The target is 2-amino-4-hydroxy-6-hydroxymethyldihydropteridine pyrophosphokinase from Calditrichota.

Target sequence: MIYYLSLGSNLGDRRQSLQRALDCLVRLGRLVRLSAVYESEPVGMENQPLFLNMLCILQSDLHPHRFLRKLKAFEVELGRRFASKWGPRIIDIDIVEYDGEVVASSILQIPHKEWERRNFVLIPFKALVPQFVTRTGKPIQLLVEKSPDKSRVNIIFERIY

Starting nanobody, numbered sequentially along the chain: QVQLVQSGGGLVQAGGSLRLSCAASVRTFSKYAMGWYRQAPGKQRELVADISSSGETNYADSGKGRFTISRDNAKNTVYLQMNRLKPEDTAVYYCHANLEEEKRSGAWGQGTQVTVSS

The predicted pose of the binder on its target:
């Protein structure tokens, strides 16, 4: 299966957190492609620091719910490697899309229900896969053009490594 | 939604002390882990100290031995005592509150400036 993953970090050494997350992900499969790294304004809660965000494409044989459990274990593992014991996650790893059947369970939605409305996913995704077309036939360019999200998302590193 | 209101901070000479306070507007403060983070201009926000719901403490290396986190559950308040301050401690300090069983982003305080002059 081909998984499209969104990575985000807004605390501590954000670039290192993304690198360590990718090092974990290679234990689940093969990293096919990596986007540039973007700095984005947070969505939601007040007083959050700016995020670094990126997208990656991972080839894995794991089924979606088992794959999700591994991702959640990595978020915990990576949190323990940073000083905070009871703070927020240092890294967020989200499944945006994959090439299998739609998943709609209480703990997992694929495609991710919000990804088409979030610039911090759309902008890296368009740059990484400009020919992408959604399951409903929408080109990625149209999603970026019509995005209701006003948050700023700017490239900050061309390569994560 | 937890609201966090910070007080304390200000300008102090190197070697001085400050105490930061953060009051939480929640009914179940005793179930929250609390933390102090700081962010200097152009730098990343990083941990200073955190404290569990049961009072267990944890410190980042930068303030270890100089800074003390504490909590008063009767007042719904967390404190950061900062001693032997250095110019490198100059930053905006942020309080954070998290339900201890959740690791997702919780609530952040508004920030308070700490400036340490040499």
């Amino acid at each position: 299966m081909i998984y499209y993953l969104s990575l985000g970090s807004n605390l501590g050494d954000r670039r290192q957190s993304l690198q360590r997350a990718l090092d974990c992900l290679v234990r689940l499969g093969r990293l096919v492609r990596l986007s540039a790294v973007y700095e984005s304004e947070p969505v939601g809660m007040e007083n959050q620091p700016l995020f670094l965000n990126m997208l990656c494409i991972l080839q894995s044989d794991l089924h979606p719910h088992r794959f999700l459990r591994k991702l959640k274990a990595f978020e915990v593992e990576l949190g323990r490697r940073f000083a905070s014991k009871w703070g927020p996650r240092i890294i967020d790893i989200d499944i945006v899309e994959y090439d299998g059947e739609v998943v709609a369970s209480s703990i997992l939605q694929i495609p991710h229900k919000e990804w088409e409305r979030r610039n911090f996913v759309l902008i890296p995704f368009k740059a990484l896969v400009p020919q992408f077309v959604t399951r409903t036939g929408k080109p990625i360019q149209l999603l970026v053009e019509k995005s209701p999200d006003k948050s700023r998302v700017n490239i900050i590193f061309e390569r994560i490594y | 939604q937890v609201q966090l209101v910070q007080s304390g901070g200000g300008l102090v000479q190197a070697g001085g002390s400050l105490r930061l306070s953060c009051a939480a507007s929640v009914r179940t403060f005793s179930k929250y882990a609390m933390g102090w983070y700081r962010q200097a201009p152009g730098k990343q926000r990083e941990l200073v100290a955190d404290i569990s719901s049961s009072g267990e403490t944890n410190y980042a290396d930068s303030g270890k031995g100089r800074f003390t986190i504490s909590r008063d559950n009767a007042k719904n308040t967390v404190y950061l005592q900062m001693n032997r301050l250095k110019p490198e401690d100059t930053a905006v300090y942020y309080c954070h509150a998290n339900l201890e069983e959740e690791k997702r982003s919780g609530a952040w305080g508004q920030g308070t400036q700490v400036t340490v002059s040499s």

All structures and binding outcomes here are computed predictions, with no experimental measurements behind them.

What happens when the nanobody takes D50Y and S52M in CDR2, together with S105A in CDR3?

Prediction: The predicted effect is strongly negative. In the parent sequence, D50 hydrogen bonds to the target's S84 and to the backbone of K85 and W86. Both D50 and S52 rest against target W86, while S105 only grazes target M45. The mutant cannot be placed reliably on the target, and no single substitution can be blamed.

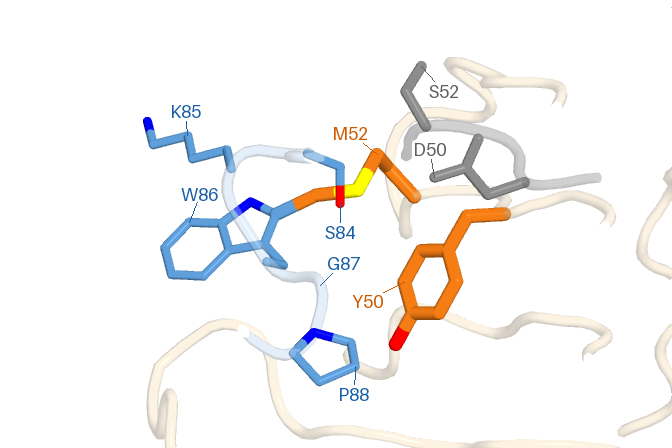
D50Y and S52M beside target S84 to P88, with old side chains in gray, new ones in orange and target residues in blue. Dashes in these pictures mark polar contacts in a single prediction; a bond that most other predictions lack is treated as absent in the text.

How does the starting sequence respond to D50F alone?

Prediction: Predicted affinity falls steeply. No dependable bound structure emerges, so the reason must be inferred. Phenylalanine cannot make the hydrogen bonds that aspartate offers to the target's S84 to W86 stretch, and its ring may also crowd that loop.

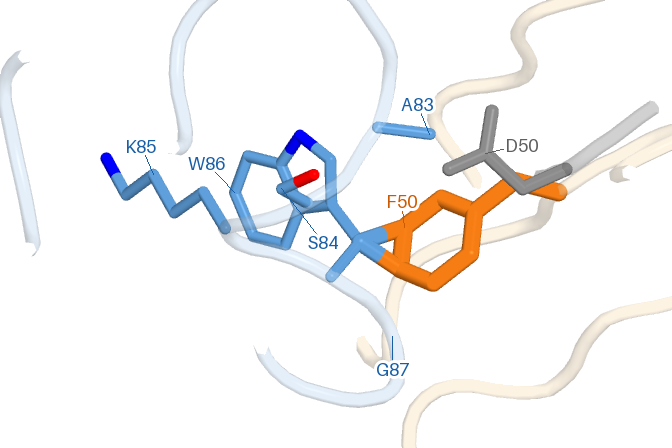
D50F next to the target loop from A83 to G87.

Suppose D50 stays, and the substitutions are S52Y, E56Q and S105K?

Prediction: This combination is expected to hurt badly. The parent's S52 and E56 both lie against target W86, and E56 forms a salt bridge with target K85. Tyrosine adds bulk, glutamine removes a charge, and lysine introduces one in CDR3. With no trustworthy model of the complex, their effects cannot be separated.

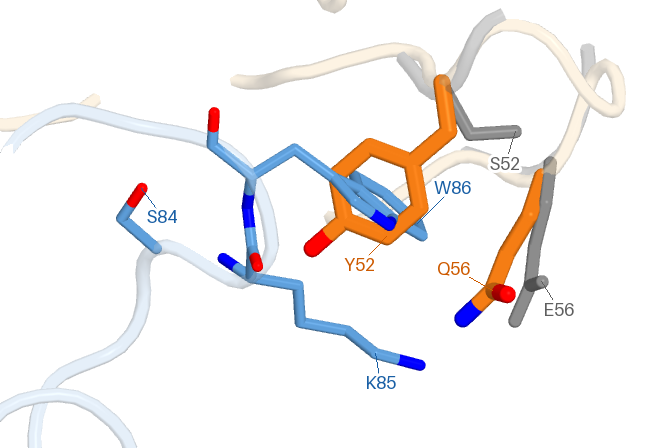
S52Y and E56Q, overlaid on the parent's pose, near target S84, K85 and W86.

What about E56G with N98Q and L99D?

Prediction: The trio is predicted to diminish binding greatly. Glycine removes the side chain that meets target K85 and W86. Glutamine lengthens an amide that hydrogen bonds to the backbone of target W86 and G87, perhaps spoiling its reach. Binder L99 has no lasting target contact to lose. The mutant's placement is uncertain, so these explanations are tentative.

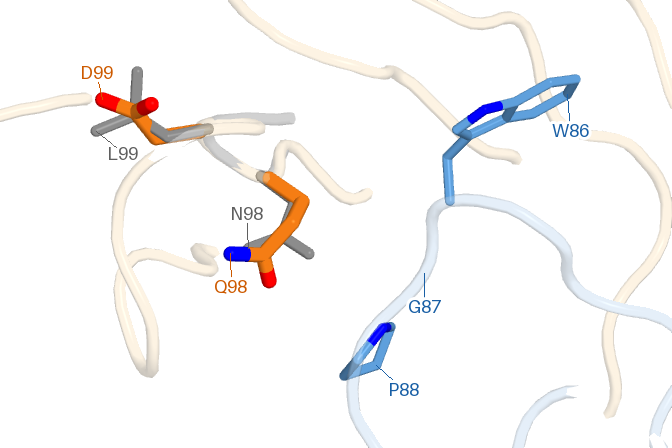
N98Q and L99D, superimposed on the parent's pose, with target W86, G87 and P88.

Does one extra methylene group, in D50E, matter?

Prediction: The substitution is predicted to be harmless, with no clear gain, so the parent sequence keeps D50. Glutamate preserves the hydrogen bonds to target S84 and the K85 and W86 backbone, and lies against all three residues. Elsewhere, binder Q44 loses a hydrogen bond to target R14. Keeping the carboxylate appears to matter more than its exact reach.

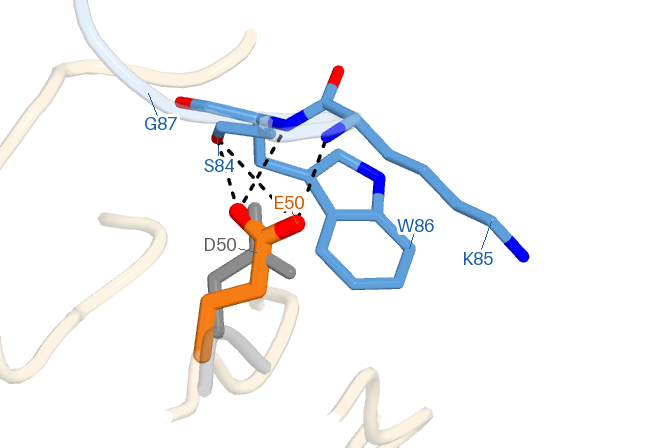
D50E alongside target S84, K85, W86 and G87.

What does S52W do to the interface?

Prediction: The predicted effect is large and negative. Serine fits against target W86, whereas the tryptophan mutant yields no convincing complex. Two aromatic rings can stack favorably, but only if there is room, and this position probably has little.

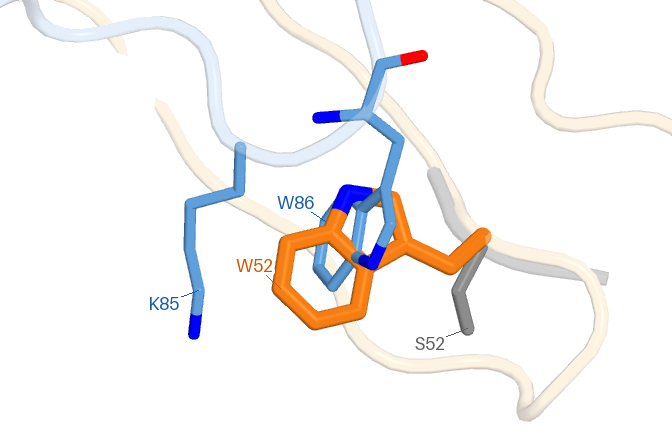
S52W, laid onto the parent's pose, beside target K85 and W86.

And a single added methyl group in CDR3, G106A?

Prediction: Predicted affinity rises sharply, and this mutant becomes the parent sequence. Direct contact does not explain it, since glycine and alanine both merely brush target M45. Nearby, however, binder N98 now nestles against target G87 and P88, K103 gains a hydrogen bond to the G87 backbone, and R104 no longer sits near the like charge of target K72. Alanine restricts backbone motion and may steady CDR3 in a suitable shape.

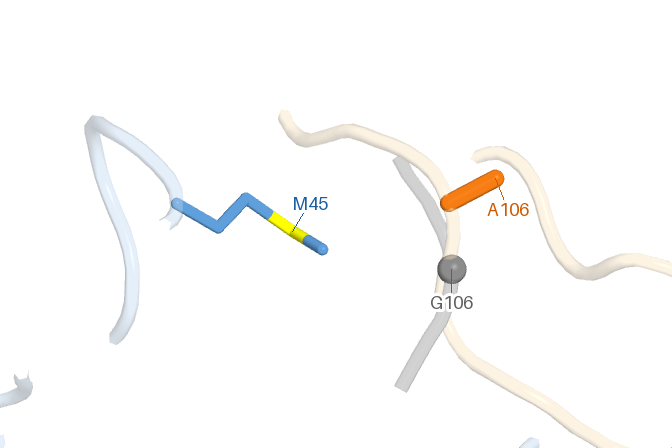
G106A shown with target M45.

How does this parent fare with S52T, N58T and A106G?

Prediction: The set is predicted to be very harmful. Binder S52 and N58 both lean on target W86, but T52 hardly reaches it and T58 makes no steady contact. D50 and E56 also stop packing against that tryptophan. Restoring glycine probably contributes, given the previous result, though the branched threonines may carry a cost too.

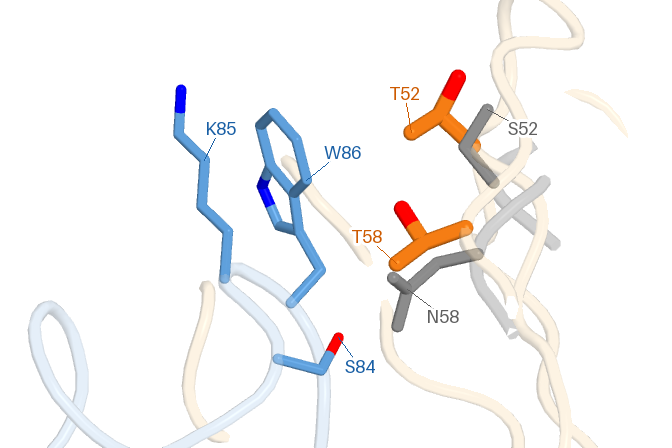
N58T and S52T near target S84, K85 and W86.

What follows from three more hydrophobic side chains, D50L, S105L and A107Y?

Prediction: Predicted affinity falls. Leucine at 50 trades the hydrogen bond to target S84 and packing with W86 for contact with P88. Leucine at 105 loses serine's contact with P88, while Y107 reaches target M45 more fully than alanine. Binder R104 gains a salt bridge to target E75 but approaches the positive R89. The new contacts apparently do not repay the losses.

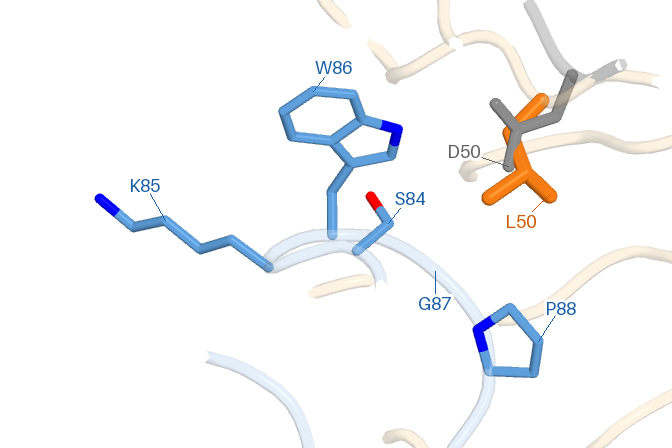
D50L with the target segment from S84 to P88.

Where do N98K, E102A and S105N take the design?

Prediction: They are expected to hurt considerably. Lysine at 98 keeps a hydrogen bond to the target's G87 backbone, but loses the one to W86 and the close fit against G87 and P88. A102 gives up a faint contact with target R89, and N105 leaves P88. Binder K103 also loses its bonds to the target's K85 and G87 backbone, suggesting a wider loosening of CDR3.

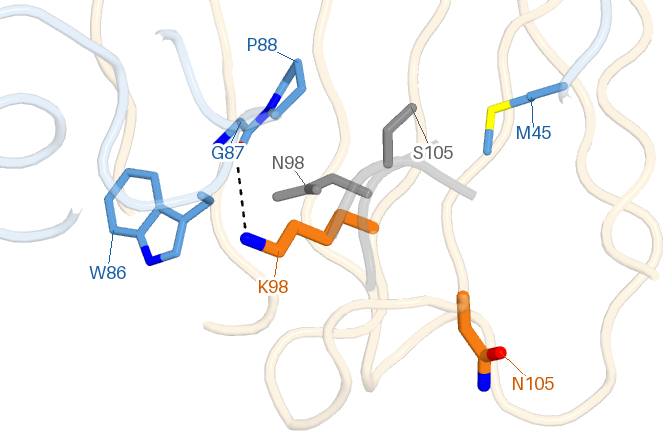
N98K and S105N among target M45, W86, G87 and P88.

What if D50S and E56M replace two acids, with A107Y alongside?

Prediction: The mutant is predicted to diminish binding substantially. S50 bonds to the target's K85 backbone instead of S84, M56 maintains contact with W86, and Y107 settles against M45. Meanwhile, binder N98 loses its hydrogen bonds to the target backbone. That indirect loss may matter, though it cannot be traced to one substitution.

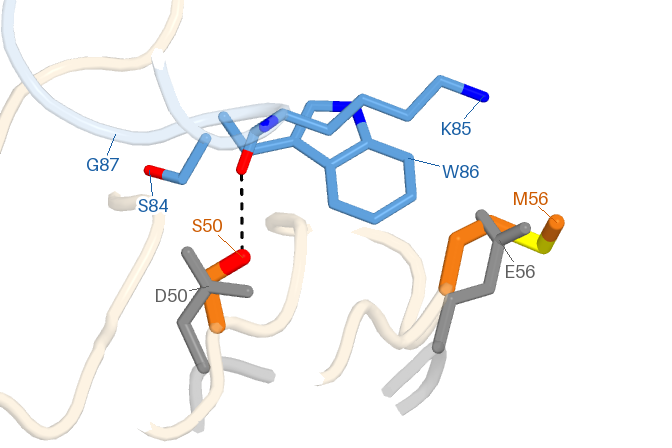
D50S and E56M facing target S84 through G87.

Does it matter if an amide becomes an acid, as in N98D?

Prediction: The predicted effect is negative. Asparagine hydrogen bonds to the target's W86 and G87 backbone and fits against G87 and P88, whereas aspartate only skims these residues. The two are nearly the same size, so the likely cause is chemical: aspartate adds a charge and cannot donate a hydrogen bond to a backbone carbonyl.

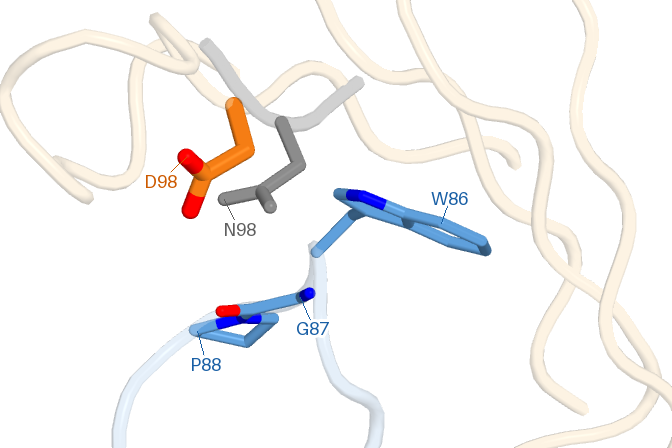
N98D beside target W86, G87 and P88.

What comes of shortening one CDR2 side chain with E56S?

Prediction: This substitution is predicted to be harmful. Glutamate lies along target W86, which serine scarcely reaches. Binder N98 gains contact with W86 but slips away from G87 and P88, and K103 loses its bond to the target's K85 backbone. In this parent, the cost may lie as much in those CDR3 shifts as at position 56.

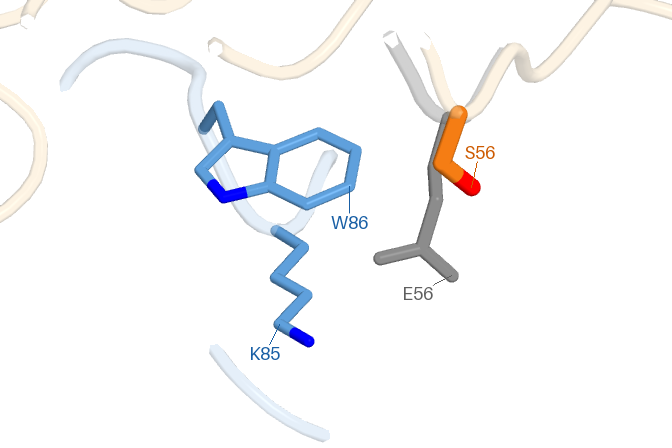
E56S with target K85 and W86.

How does CDR3 respond to K103Y, S105V and A106P together?

Prediction: Predicted affinity falls a long way. Tyrosine loses lysine's hydrogen bonds to the target's K85 and G87 backbone. Residue 105 switches from target P88 to M45, and P106 touches both only lightly. Binder N98 and E100 also lose packing against the target. Proline may distort the loop, but its effect is not isolated.

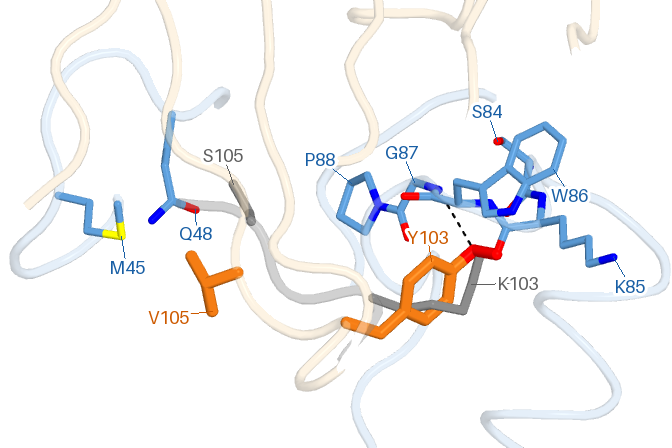
K103Y and S105V with target M45, Q48 and S84 to P88.

What, then, does K103Y do by itself?

Prediction: It is expected to hurt, though less than the triple mutant. The bonds to target K85 and G87 again disappear, and the ring makes only glancing contacts. Binder N58 gains a hydrogen bond to target S84, apparently too little compensation. Position 103 seems to need a side chain that engages the target backbone.

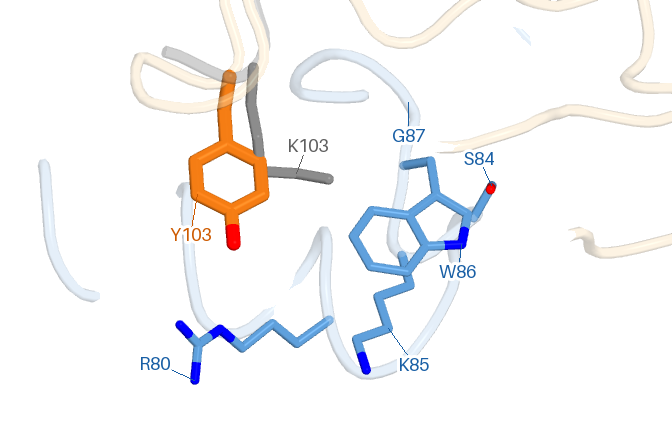
K103Y near target R80 and S84 to G87.

What is the result of one substitution in each CDR, A33G, E56Q and E102Q?

Prediction: Together they are predicted to boost binding, and all three enter the parent sequence. G33 gives up alanine's contact with target W86, while Q56 holds that contact without a charge. Q102 makes a backbone hydrogen bond to target R89, which glutamate barely met. Binder N58 also bonds to target S84, K103 gains contact with P88, and S105 moves from P88 to M45. The added hydrogen bonds may explain the gain, but no substitution earns sole credit.

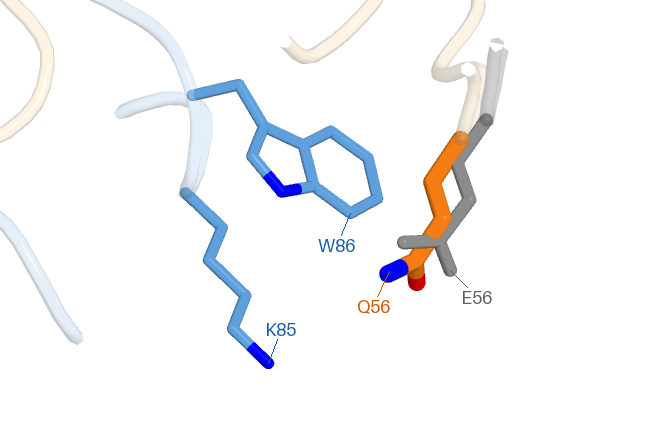
E56Q next to target K85 and W86.

How do T57S, N98D and K103R play out in this parent?

Prediction: Their predicted effect is severely negative. Binder T57 only grazes target W86, but N98 and K103 supply hydrogen bonds along the target backbone between K85 and R89. The mutant has no reliable bound arrangement. N98D, already unfavorable alone, is a plausible contributor, while the roles of serine and arginine remain unresolved.

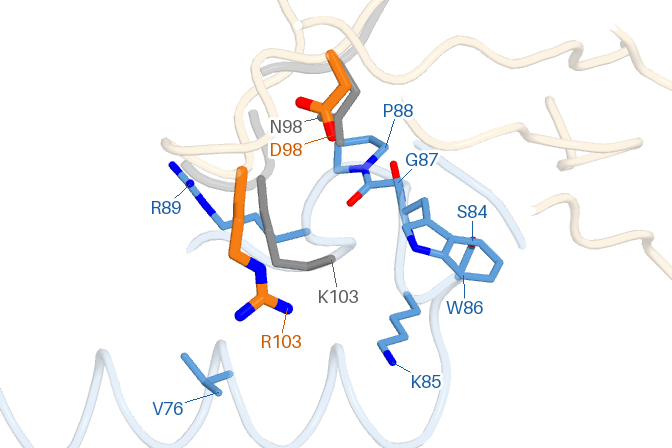
K103R and N98D, overlaid on the parent's pose, with target V76 and S84 to R89.

What happens with Q56S, K103H and S105I?

Prediction: The combination is predicted to be helpful, and it is carried forward. H103 loses lysine's bond to target K85, but keeps the G87 bond, the P88 contact and the backbone pairing with R89, and now packs against R89 too. I105 spans target M45 and P88, a nonpolar pair suited to isoleucine, where serine met only M45. S56 largely lets go of target W86, while binder L47 and N58 gain contacts with target A83. Since serine at 56 was unfavorable earlier, the other substitutions may outweigh it, or its effect may depend on context.

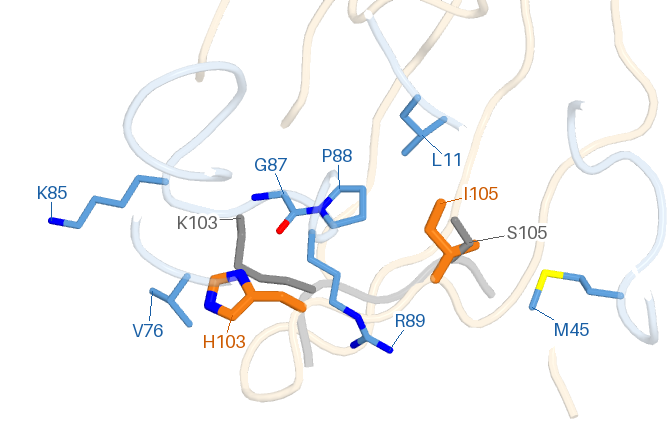
K103H and S105I amid target residues including M45, G87, P88 and R89.

This mutant is the best design overall, with predicted binding far better than at the start. It carries A33G, E56S, E102Q, K103H, S105I and G106A.

Final sequence: QVQLVQSGGGLVQAGGSLRLSCAASVRTFSKYGMGWYRQAPGKQRELVADISSSGSTNYADSGKGRFTISRDNAKNTVYLQMNRLKPEDTAVYYCHANLEEQHRIAAWGQGTQVTVSS

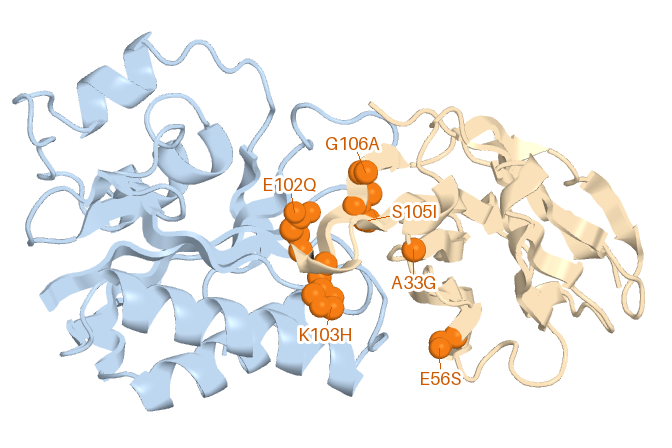
The whole final complex, with the target in pale blue, the binder in pale orange and side chains that differ from the start as orange spheres.

So what does this target want from a binder? The predictions favor a close, hydrogen-bonded fit along its A83 to R89 loop. On the binder, that means a carboxylate at 50 for target S84, a small serine at 52 against W86, and asparagine at 98 for the W86 and G87 backbone. Lysine or histidine at 103 engages the backbone of target G87 and R89. Alanine at 106 gives the clearest single gain, probably through loop shape, while glutamine at 102 and isoleucine at 105 are supported only in combinations. Framework residues Y37, Q44, R45, W108 and G109 hold a second patch around target L11 to R14 and N47 to P49, though none is varied here.

The predictions disfavor hydrophobic replacements at 50, bulk at 52, aspartate at 98 and tyrosine at 103. They also suggest that extra nonpolar contact is a poor trade when it costs hydrogen bonds to the target loop.